User: The target is a putative phage head-tail adaptor from Lactobacillaceae.

Target sequence: MQIAVQRLCKVVSFGTVDSVENDNTGDYYTKFVAQFSKHYADYQRTQTQNYQVNGTDLANTIIIVIRSTDKVDKALKAQFKNSEDVYDIVDISKGTTGKPIDYDLVTLKLQKGV

Starting nanobody, numbered sequentially: QVQLVESGGGSVQAGGSLRLSCAASGNTFIIDTMGWFRQAPGKEREGVAALDTDDGSTYYADSVKGRFTVSLDNAKNTVYLQMNSLKPEDTALYYCAASEGISPNLELFRRYVDYWGQGTQVTVSA

In silico complex, binder last:
């Protein structure tokens, strides 16, 4: 993990989704129900890392950095401020530096809308 | 792990003031929300006041707004509850609480608290 004292200035919400039927069309859509938020920063993959994920299930994913916590797990979904988009949590790389302050990398994949 | 220790409770006449303190120890870096709950006998535990430890945003129950002030001393990892104009209905066991996430309101804070203190009694006599 190469976060060097990066300020975590942005906020992301974690929560669950309900599948809700549209009464007018019979189609289903997701409704995000926030539980809590975390401060985060964007993590930019290196050029080599981007090449390695192309063509895999990790293609078109983003990585965010948060302070280490057991509160965020892969059962939760994520939603960013001012967006209706819901993201799956597809990987969590826990900080293991042994330093007093640790960070986790959370890999998010946009959930397709209906 | 985080430990929360409350102090400052006691008895006071109506109209008086008290200041509660909650010292946090352990891995306090992970705490994003700190605040206060209270529980009177025979009632459910209710949120009183809370703050975001990073940006300082505060929120209060309607029943205490304008009378209570929550604040944080970052250097001491201590949250305070200044209680002014106390009423007999403020009599309760007051709990310090903390969360590893930002809680946008007292309802979500209550539901997703990660750490509780043991409580300190506040008694307000008529």
């Amino acid at each position: 993990m190469q976060i060097a004292v990066q300020r975590l200035c942005k906020v992301v919400s974690f929560g669950t989704v309900d599948s809700v039927e549209n009464d007018n069309t019979g189609d289903y859509y997701t409704k995000f129900v926030a539980q809590f938020s975390k401060h985060y920063a964007d993590y930019q993959r290196t050029q080599t890392q981007n090449y390695q994920v192309n063509g895999t299930d990790l293609a078109n994913t983003i990585i965010i950095v948060i302070r280490s916590t057991d509160k965020v797990d892969k059962a939760l979904k994520a939603q960013f401020k001012n967006s209706e988009d819901v993201y799956d949590i597809v990987d969590i790389s826990k900080g293991t530096t042994g330093k007093p302050i640790d960070y986790d990398l959370v890999t998010l994949k946009l959930q397709k809308g209906v | 792990q985080v430990q929360l220790v409350e102090s400052g409770g006691g008895s006071v006449q109506a109209g008086g003031s008290l200041r509660l303190s909650c010292a946090a120890s352990g891995n306090t870096f992970i705490i994003d929300t700190m605040g206060w709950f209270r529980q009177a006998p025979g009632k459910e535990r209710e949120g009183v006041a809370a703050l975001d430890t990073d940006d300082g945003s505060t929120y209060y129950a309607d029943s205490v707004k304008g009378r209570f002030t929550v604040s944080l001393d970052n250097a001491k990892n201590t949250v305070y509850l200044q209680m002014n104009s106390l009423k007999p209905e403020d009599t309760a066991l007051y709990y310090c609480a903390a969360s590893e996430g930002i809680s946008p309101n007292l309802e979500l804070f209550r539901r997703y608290v990660d750490y509780w203190g043991q409580g300190t009694q506040v008694t307000v006599s008529a």

Model: Every effect described here rests on a computed assessment of a predicted structure, not on measurement.

User: Should I expect Asp54→Leu/Tyr112→Lys in the nanobody to boost binding?

Model: No, expect a decline. In the parent, Asp54 in CDR2 hydrogen-bonds to target His39, while Tyr112 in CDR3 rests against target Gln35. Leucine cannot form that side-chain bond, but the variant has no reliable pose to confirm a cause.

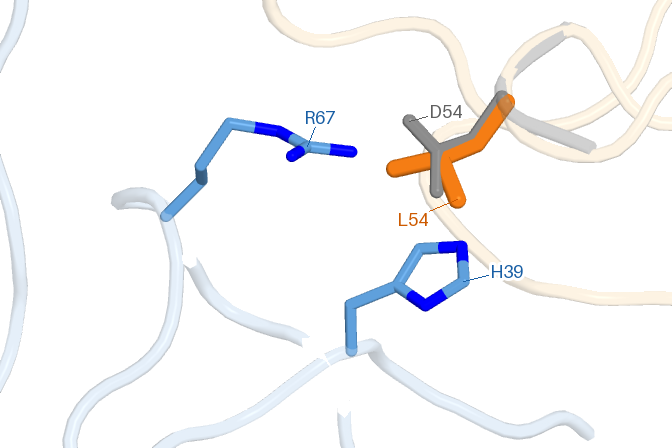
Asp54→Leu overlaid on the parent's pose, with the old side chain gray, the new one orange, and target His39 and Arg67 blue. Here and below, any dashes link polar atoms that lie close in one sampled model; the text follows the consensus of the predictions, so the two can differ.

User: Tag Pro104→Ser/Leu108→Arg as better, worse or a tie.

Model: Worse, by prediction. Binder Pro104 has no stable contact, and Leu108 only grazes target Ala34 and Gln35. The variant's placement is uncertain, and these sparse contacts do not explain the drop.

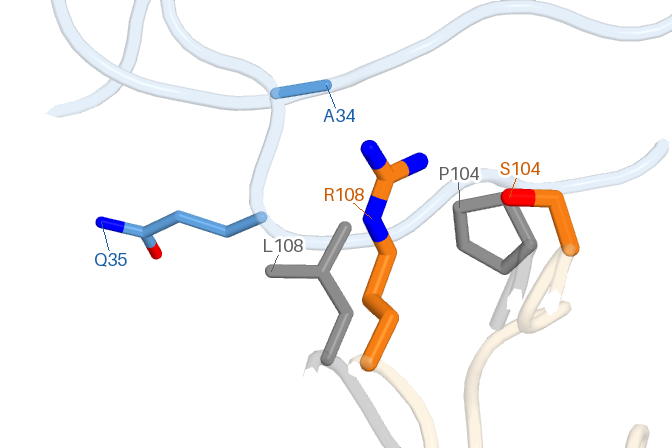
Pro104→Ser/Leu108→Arg with target Ala34 and Gln35.

User: Does Asp52→Tyr/Tyr112→Trp retain less affinity than the parent?

Model: Yes, far less is predicted. Binder Asp52 brushes target His39, and binder Tyr112 contacts target Gln35 and Lys71. Both replacements are larger, so crowding is possible, though no dependable pose shows it.

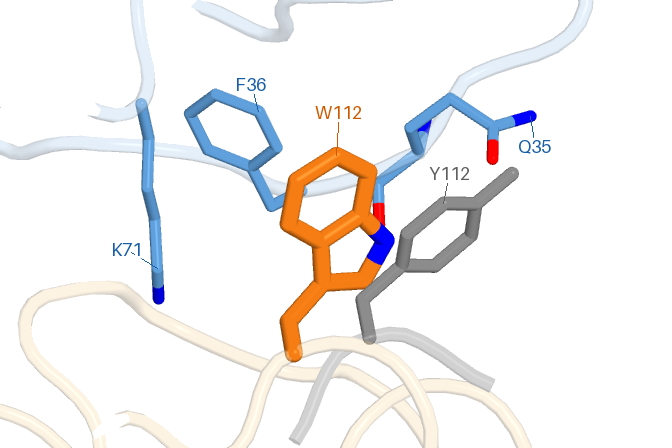
Tyr112→Trp with target Gln35, Phe36 and Lys71.

User: Does binding get worse or better with Leu108→Arg/Asp114→Glu?

Model: Much worse, most likely. Binder Asp114 forms a salt bridge with target Lys71. Glutamate keeps the charge but reaches farther, while arginine adds positive charge at the interface's edge. With no trustworthy pose, neither can be singled out.

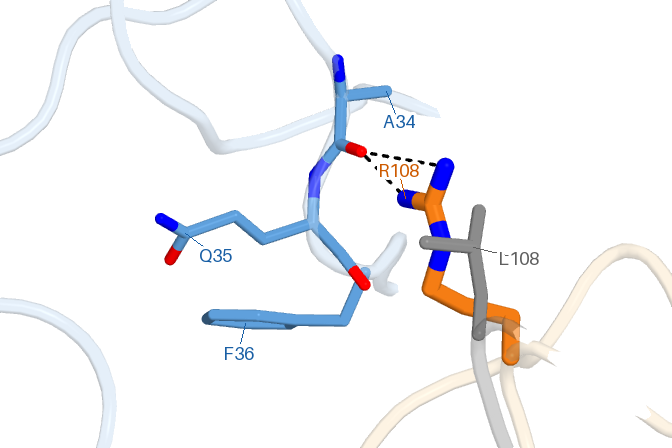
Leu108→Arg with target Ala34, Gln35 and Phe36.

User: Should I expect a boost from Ile30→Asp/Asp52→Asn?

Model: No, expect a steep decline. Binder Ile30 only skims target Lys38 and Ser68, as binder Asp52 does target His39. Such light contacts leave the loss unexplained, and the variant cannot be placed reliably.

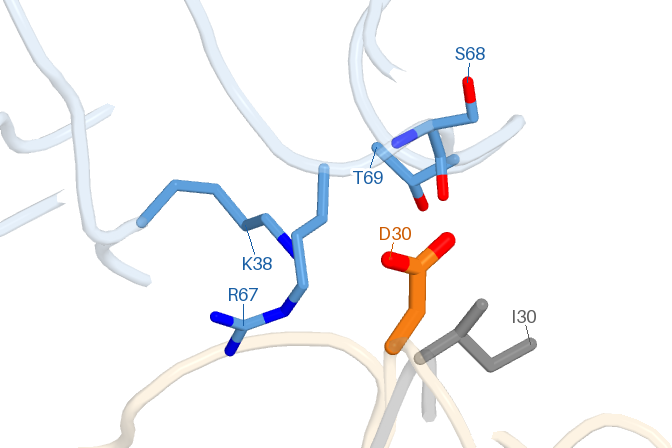
Ile30→Asp overlaid on the parent's pose, with target Lys38, Arg67, Ser68 and Thr69.

User: Better, worse or a tie for Phe29→Asp/Ile102→Val?

Model: Worse is the prediction. Binder Phe29 lies against target Arg67, Ile101 and Tyr103, and binder Ile102 against target Val11 and Ser37 through His39. Both mutations remove nonpolar surface, which may weaken packing, although the new pose is uncertain.

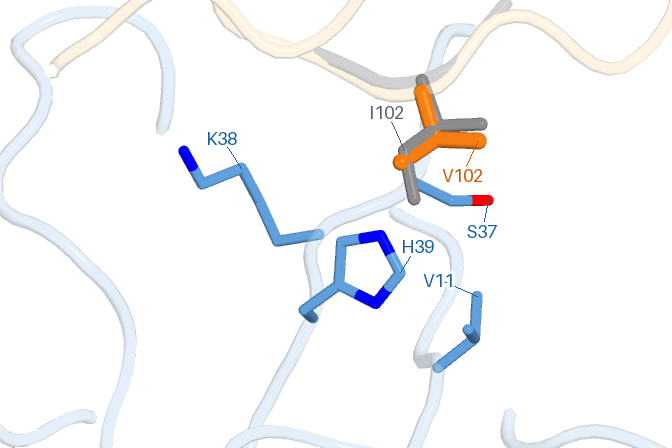
Ile102→Val with target Val11, Ser37, Lys38 and His39.

User: Does Glu100→Asp/Gly101→Ala retain less affinity than the parent?

Model: No, it is predicted to hold far more, and it becomes the parent. Asp100 keeps the backbone hydrogen bond to target Lys38 and the bond to Thr69, adding a salt bridge with Lys71. Alanine's methyl group settles against target Phe36 and Lys71, which glycine hardly reached.

Binder Leu108, Arg111 and Tyr112 gain contacts with target Gln35 or Phe36, though binder Asp32 loses its bridge to target Lys38. CDR3 seems to fit more closely, but the credit belongs to the pair.

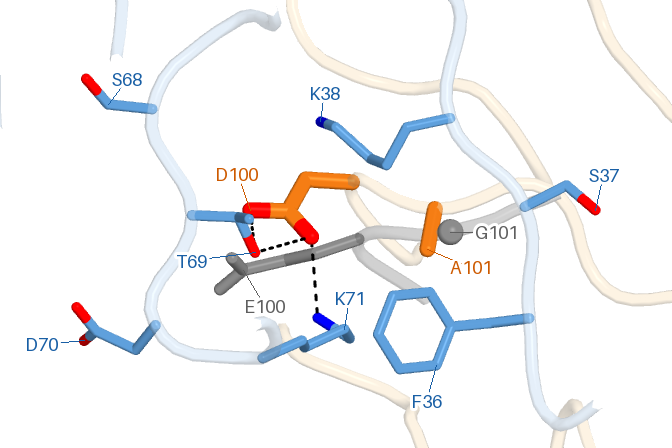
Glu100→Asp/Gly101→Ala with target Phe36, Lys38, Thr69 and Lys71.

User: Is binding worse or better with Asn27→His/Asp100→Gly?

Model: Much worse, most likely. Glycine keeps the backbone bond to target Lys38 but has no side chain for Thr69 or Lys71. That probably matters more than losing binder Asn27's faint contact with target Pro100.

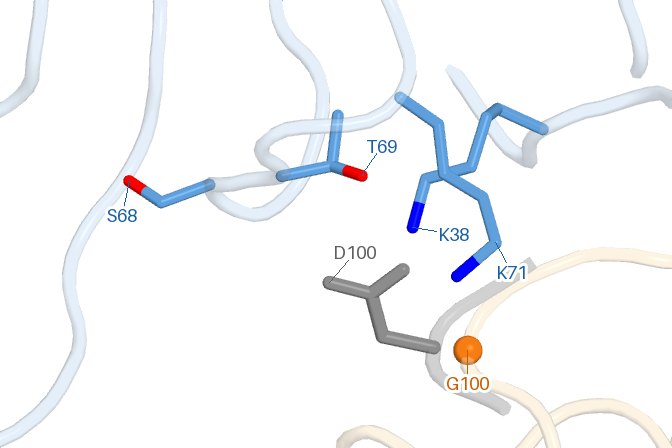
Asp100→Gly with target Lys38, Thr69 and Lys71.

User: Should I expect Ser103→Pro/Pro104→Ser to boost binding?

Model: Yes, a boost is likely, and both mutations carry forward. Unlike proline, Ser104 offers a hydroxyl and a backbone NH, and it hydrogen-bonds to the target backbone at Ala34, Gln35 and Phe36. Pro103 makes only glancing contact but may stiffen the loop. Binder Asp32 also regains its bridge to target Lys38, and binder Asp52 bonds to target His39.

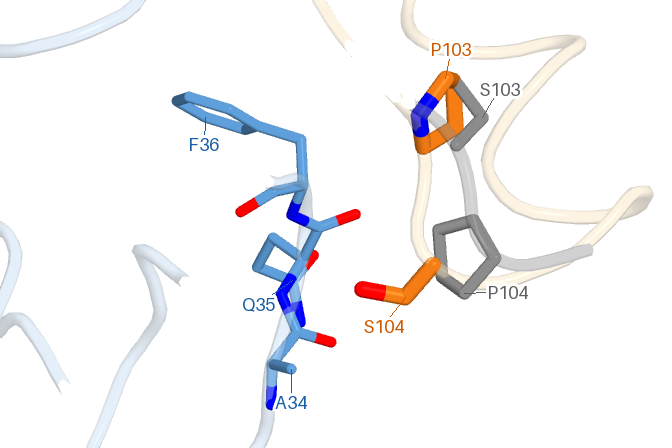
Ser103→Pro/Pro104→Ser with target Ala34, Gln35 and Phe36.

User: Tag Asp100→Tyr/Arg111→His as better, worse or a tie.

Model: Worse, by a wide predicted margin. Tyrosine loses the bond to target Thr69 and the bridge to Lys71, as glycine did, which suggests that the small acid matters. Binder Arg111 had only a marginal contact with target Gln35 to lose.

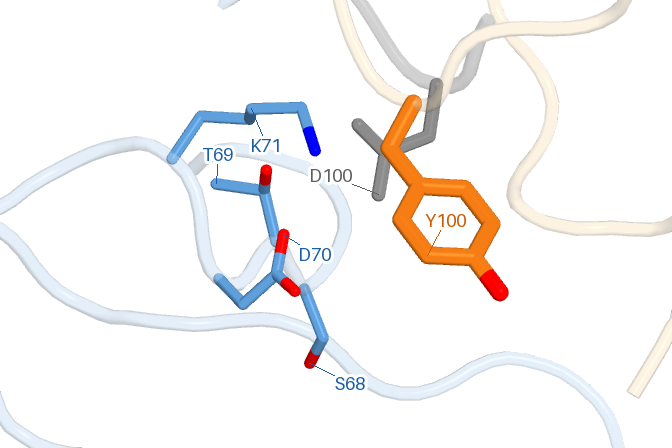
Asp100→Tyr with target Thr69, Asp70 and Lys71.

User: Does Asp52→Tyr/Ser104→Pro retain less affinity than the parent?

Model: No, predicted affinity is about the same, so the parent stays. Tyr52 lets go of target His39, and Pro104 gives up serine's bonds to the target backbone. Binder Asp54 gains a bond to that histidine and may compensate, but the serine's bonds look dispensable here.

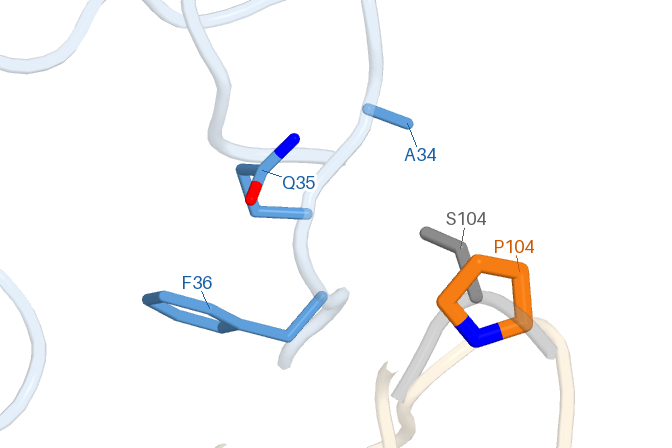
Ser104→Pro with target Ala34, Gln35 and Phe36.

User: Does binding get worse or better with Ala101→Trp/Ser104→Leu?

Model: Much worse, most likely, and no reliable pose emerges. Tryptophan may not fit where alanine meets target Phe36 and Lys71, and leucine lacks serine's hydroxyl. Since the previous step tolerates losing that hydroxyl, added bulk is the more plausible cause.

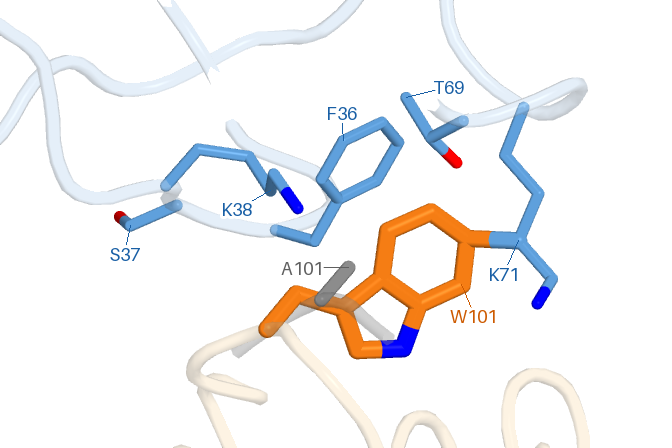
Ala101→Trp with target Phe36, Ser37, Lys38 and Lys71.

User: Should I expect a boost from Ile102→Leu/Tyr112→Asn?

Model: No, expect a decline. Leu102 preserves the backbone pairing with target Ser37 and adds packing on Val11 and Lys38. Asn112 bonds to the backbone of target Gln35 but loses tyrosine's packing on Gln35 and Phe36, and binder Ser104 loosens too. The missing ring may be responsible, though this step does not isolate it.

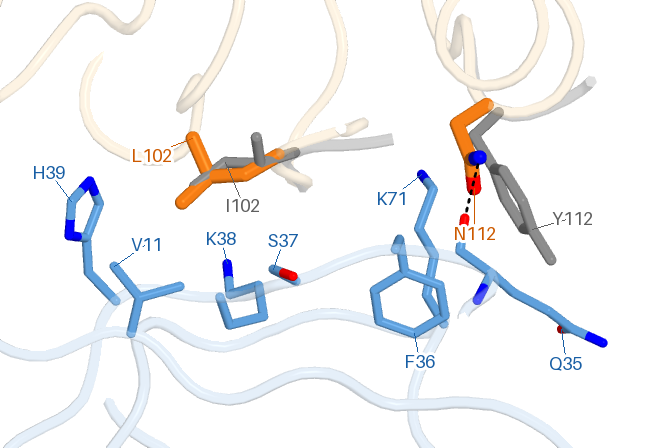
Ile102→Leu/Tyr112→Asn with target Val11, Gln35, Phe36, Ser37 and Lys71.

User: Better, worse or a tie for Phe29→Gly/Leu108→Arg?

Model: A predicted tie, leaving the parent in place. Glycine gives up the ring's packing on target Pro100 and Ile101, but binder Asn27 now engages that proline. Arg108 still leans on target Gln35 and adds a hydrogen bond, so gains may offset losses.

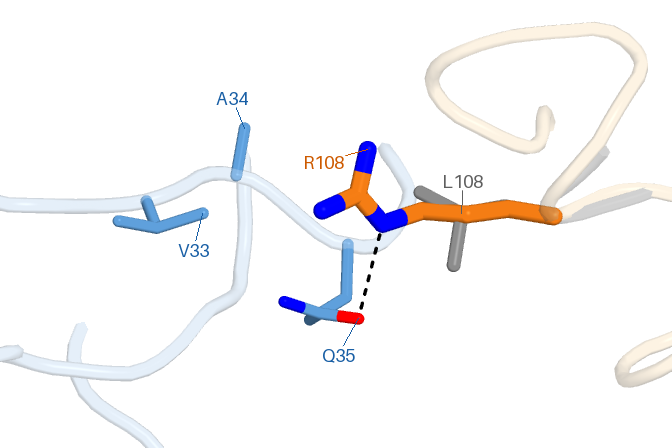
Leu108→Arg with target Val33, Ala34 and Gln35.

User: Does Asp54→Gln/Asp55→His retain less affinity than the parent?

Model: No, it is expected to retain about the same, and the parent stands. Both positions still touch target His39. Binder Asp54's salt bridge with target Arg67 disappears, perhaps balanced by new hydrogen bonds to the target backbone at Leu8 and Cys9.

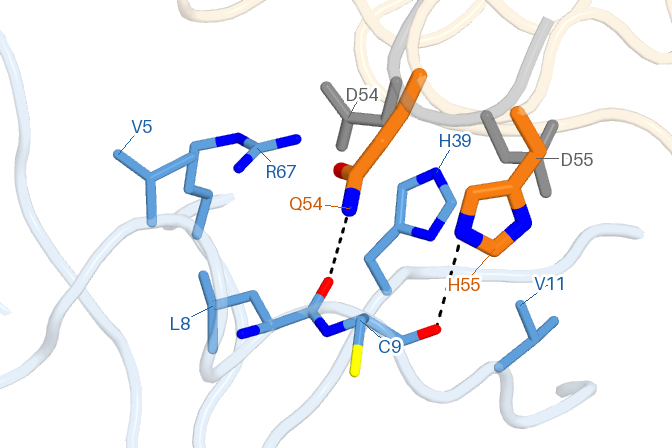
Asp54→Gln/Asp55→His with target Leu8, Cys9, His39 and Arg67.

User: Is binding worse or better with Phe29→Tyr/Ala101→Asn?

Model: Worse, most likely. Tyr29 keeps its packing and adds a bond to the backbone of target Pro100, while Asn101 still meets target Phe36 and Lys71. The contacts do not explain the decline, though a larger, polar residue may suit alanine's niche poorly.

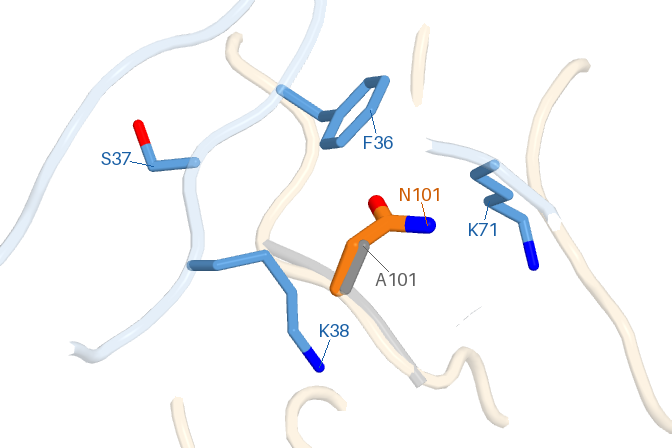
Ala101→Asn with target Phe36, Ser37, Lys38 and Lys71.

User: Should I expect Phe29→Leu/Asp100→Trp to boost binding?

Model: No, expect a large decline. Tryptophan forfeits aspartate's links to target Thr69 and Lys71, and binder Asp114 ends up near the like charge of target Asp70. Leu29 loses contact with target Pro100, but even glycine there is part of a tie, so position 100 is the likelier cause.

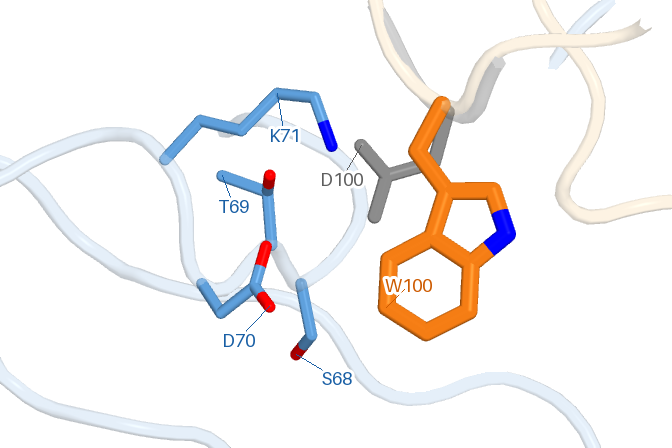
Asp100→Trp with target Thr69, Asp70 and Lys71.

User: Which design comes out best, and what does this target want?

Model: The best carries Glu100→Asp/Gly101→Ala/Ser103→Pro/Pro104→Ser. It is predicted to bind far better than the starting nanobody, with a confidently modelled interface.

Final sequence: QVQLVESGGGSVQAGGSLRLSCAASGNTFIIDTMGWFRQAPGKEREGVAALDTDDGSTYYADSVKGRFTVSLDNAKNTVYLQMNSLKPEDTALYYCAASDAIPSNLELFRRYVDYWGQGTQVTVSA

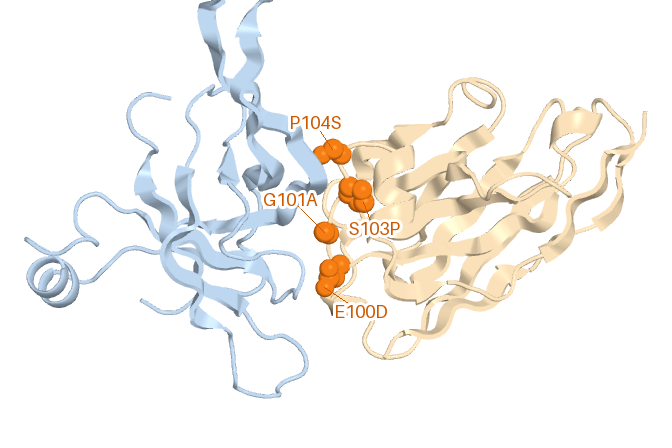
The final complex, with the target pale blue, the binder pale orange and the mutated side chains as orange spheres.

The predictions favor a CDR3 that lies along the target strand from Ala34 to His39 and engages target Lys71. On the binder, that means aspartate at 100 for target Thr69 and Lys71, a small alanine at 101 against target Phe36, and an aliphatic residue at 102 whose backbone pairs with target Ser37. Binder Tyr112 supplies aromatic packing, while the acids Asp32 and Asp114 meet the target's basic Lys38, Arg67 and Lys71.

Binder Pro103 and Ser104 are favored as a pair. With that CDR3 in place, binder positions 29, 52, 54, 55, 104 and 108 accept some substitutions. Because the mutations all come in pairs, single-position preferences remain inferences, but the predictions argue against removing the acid at 100, going larger than alanine at 101, or replacing the tyrosine at 112.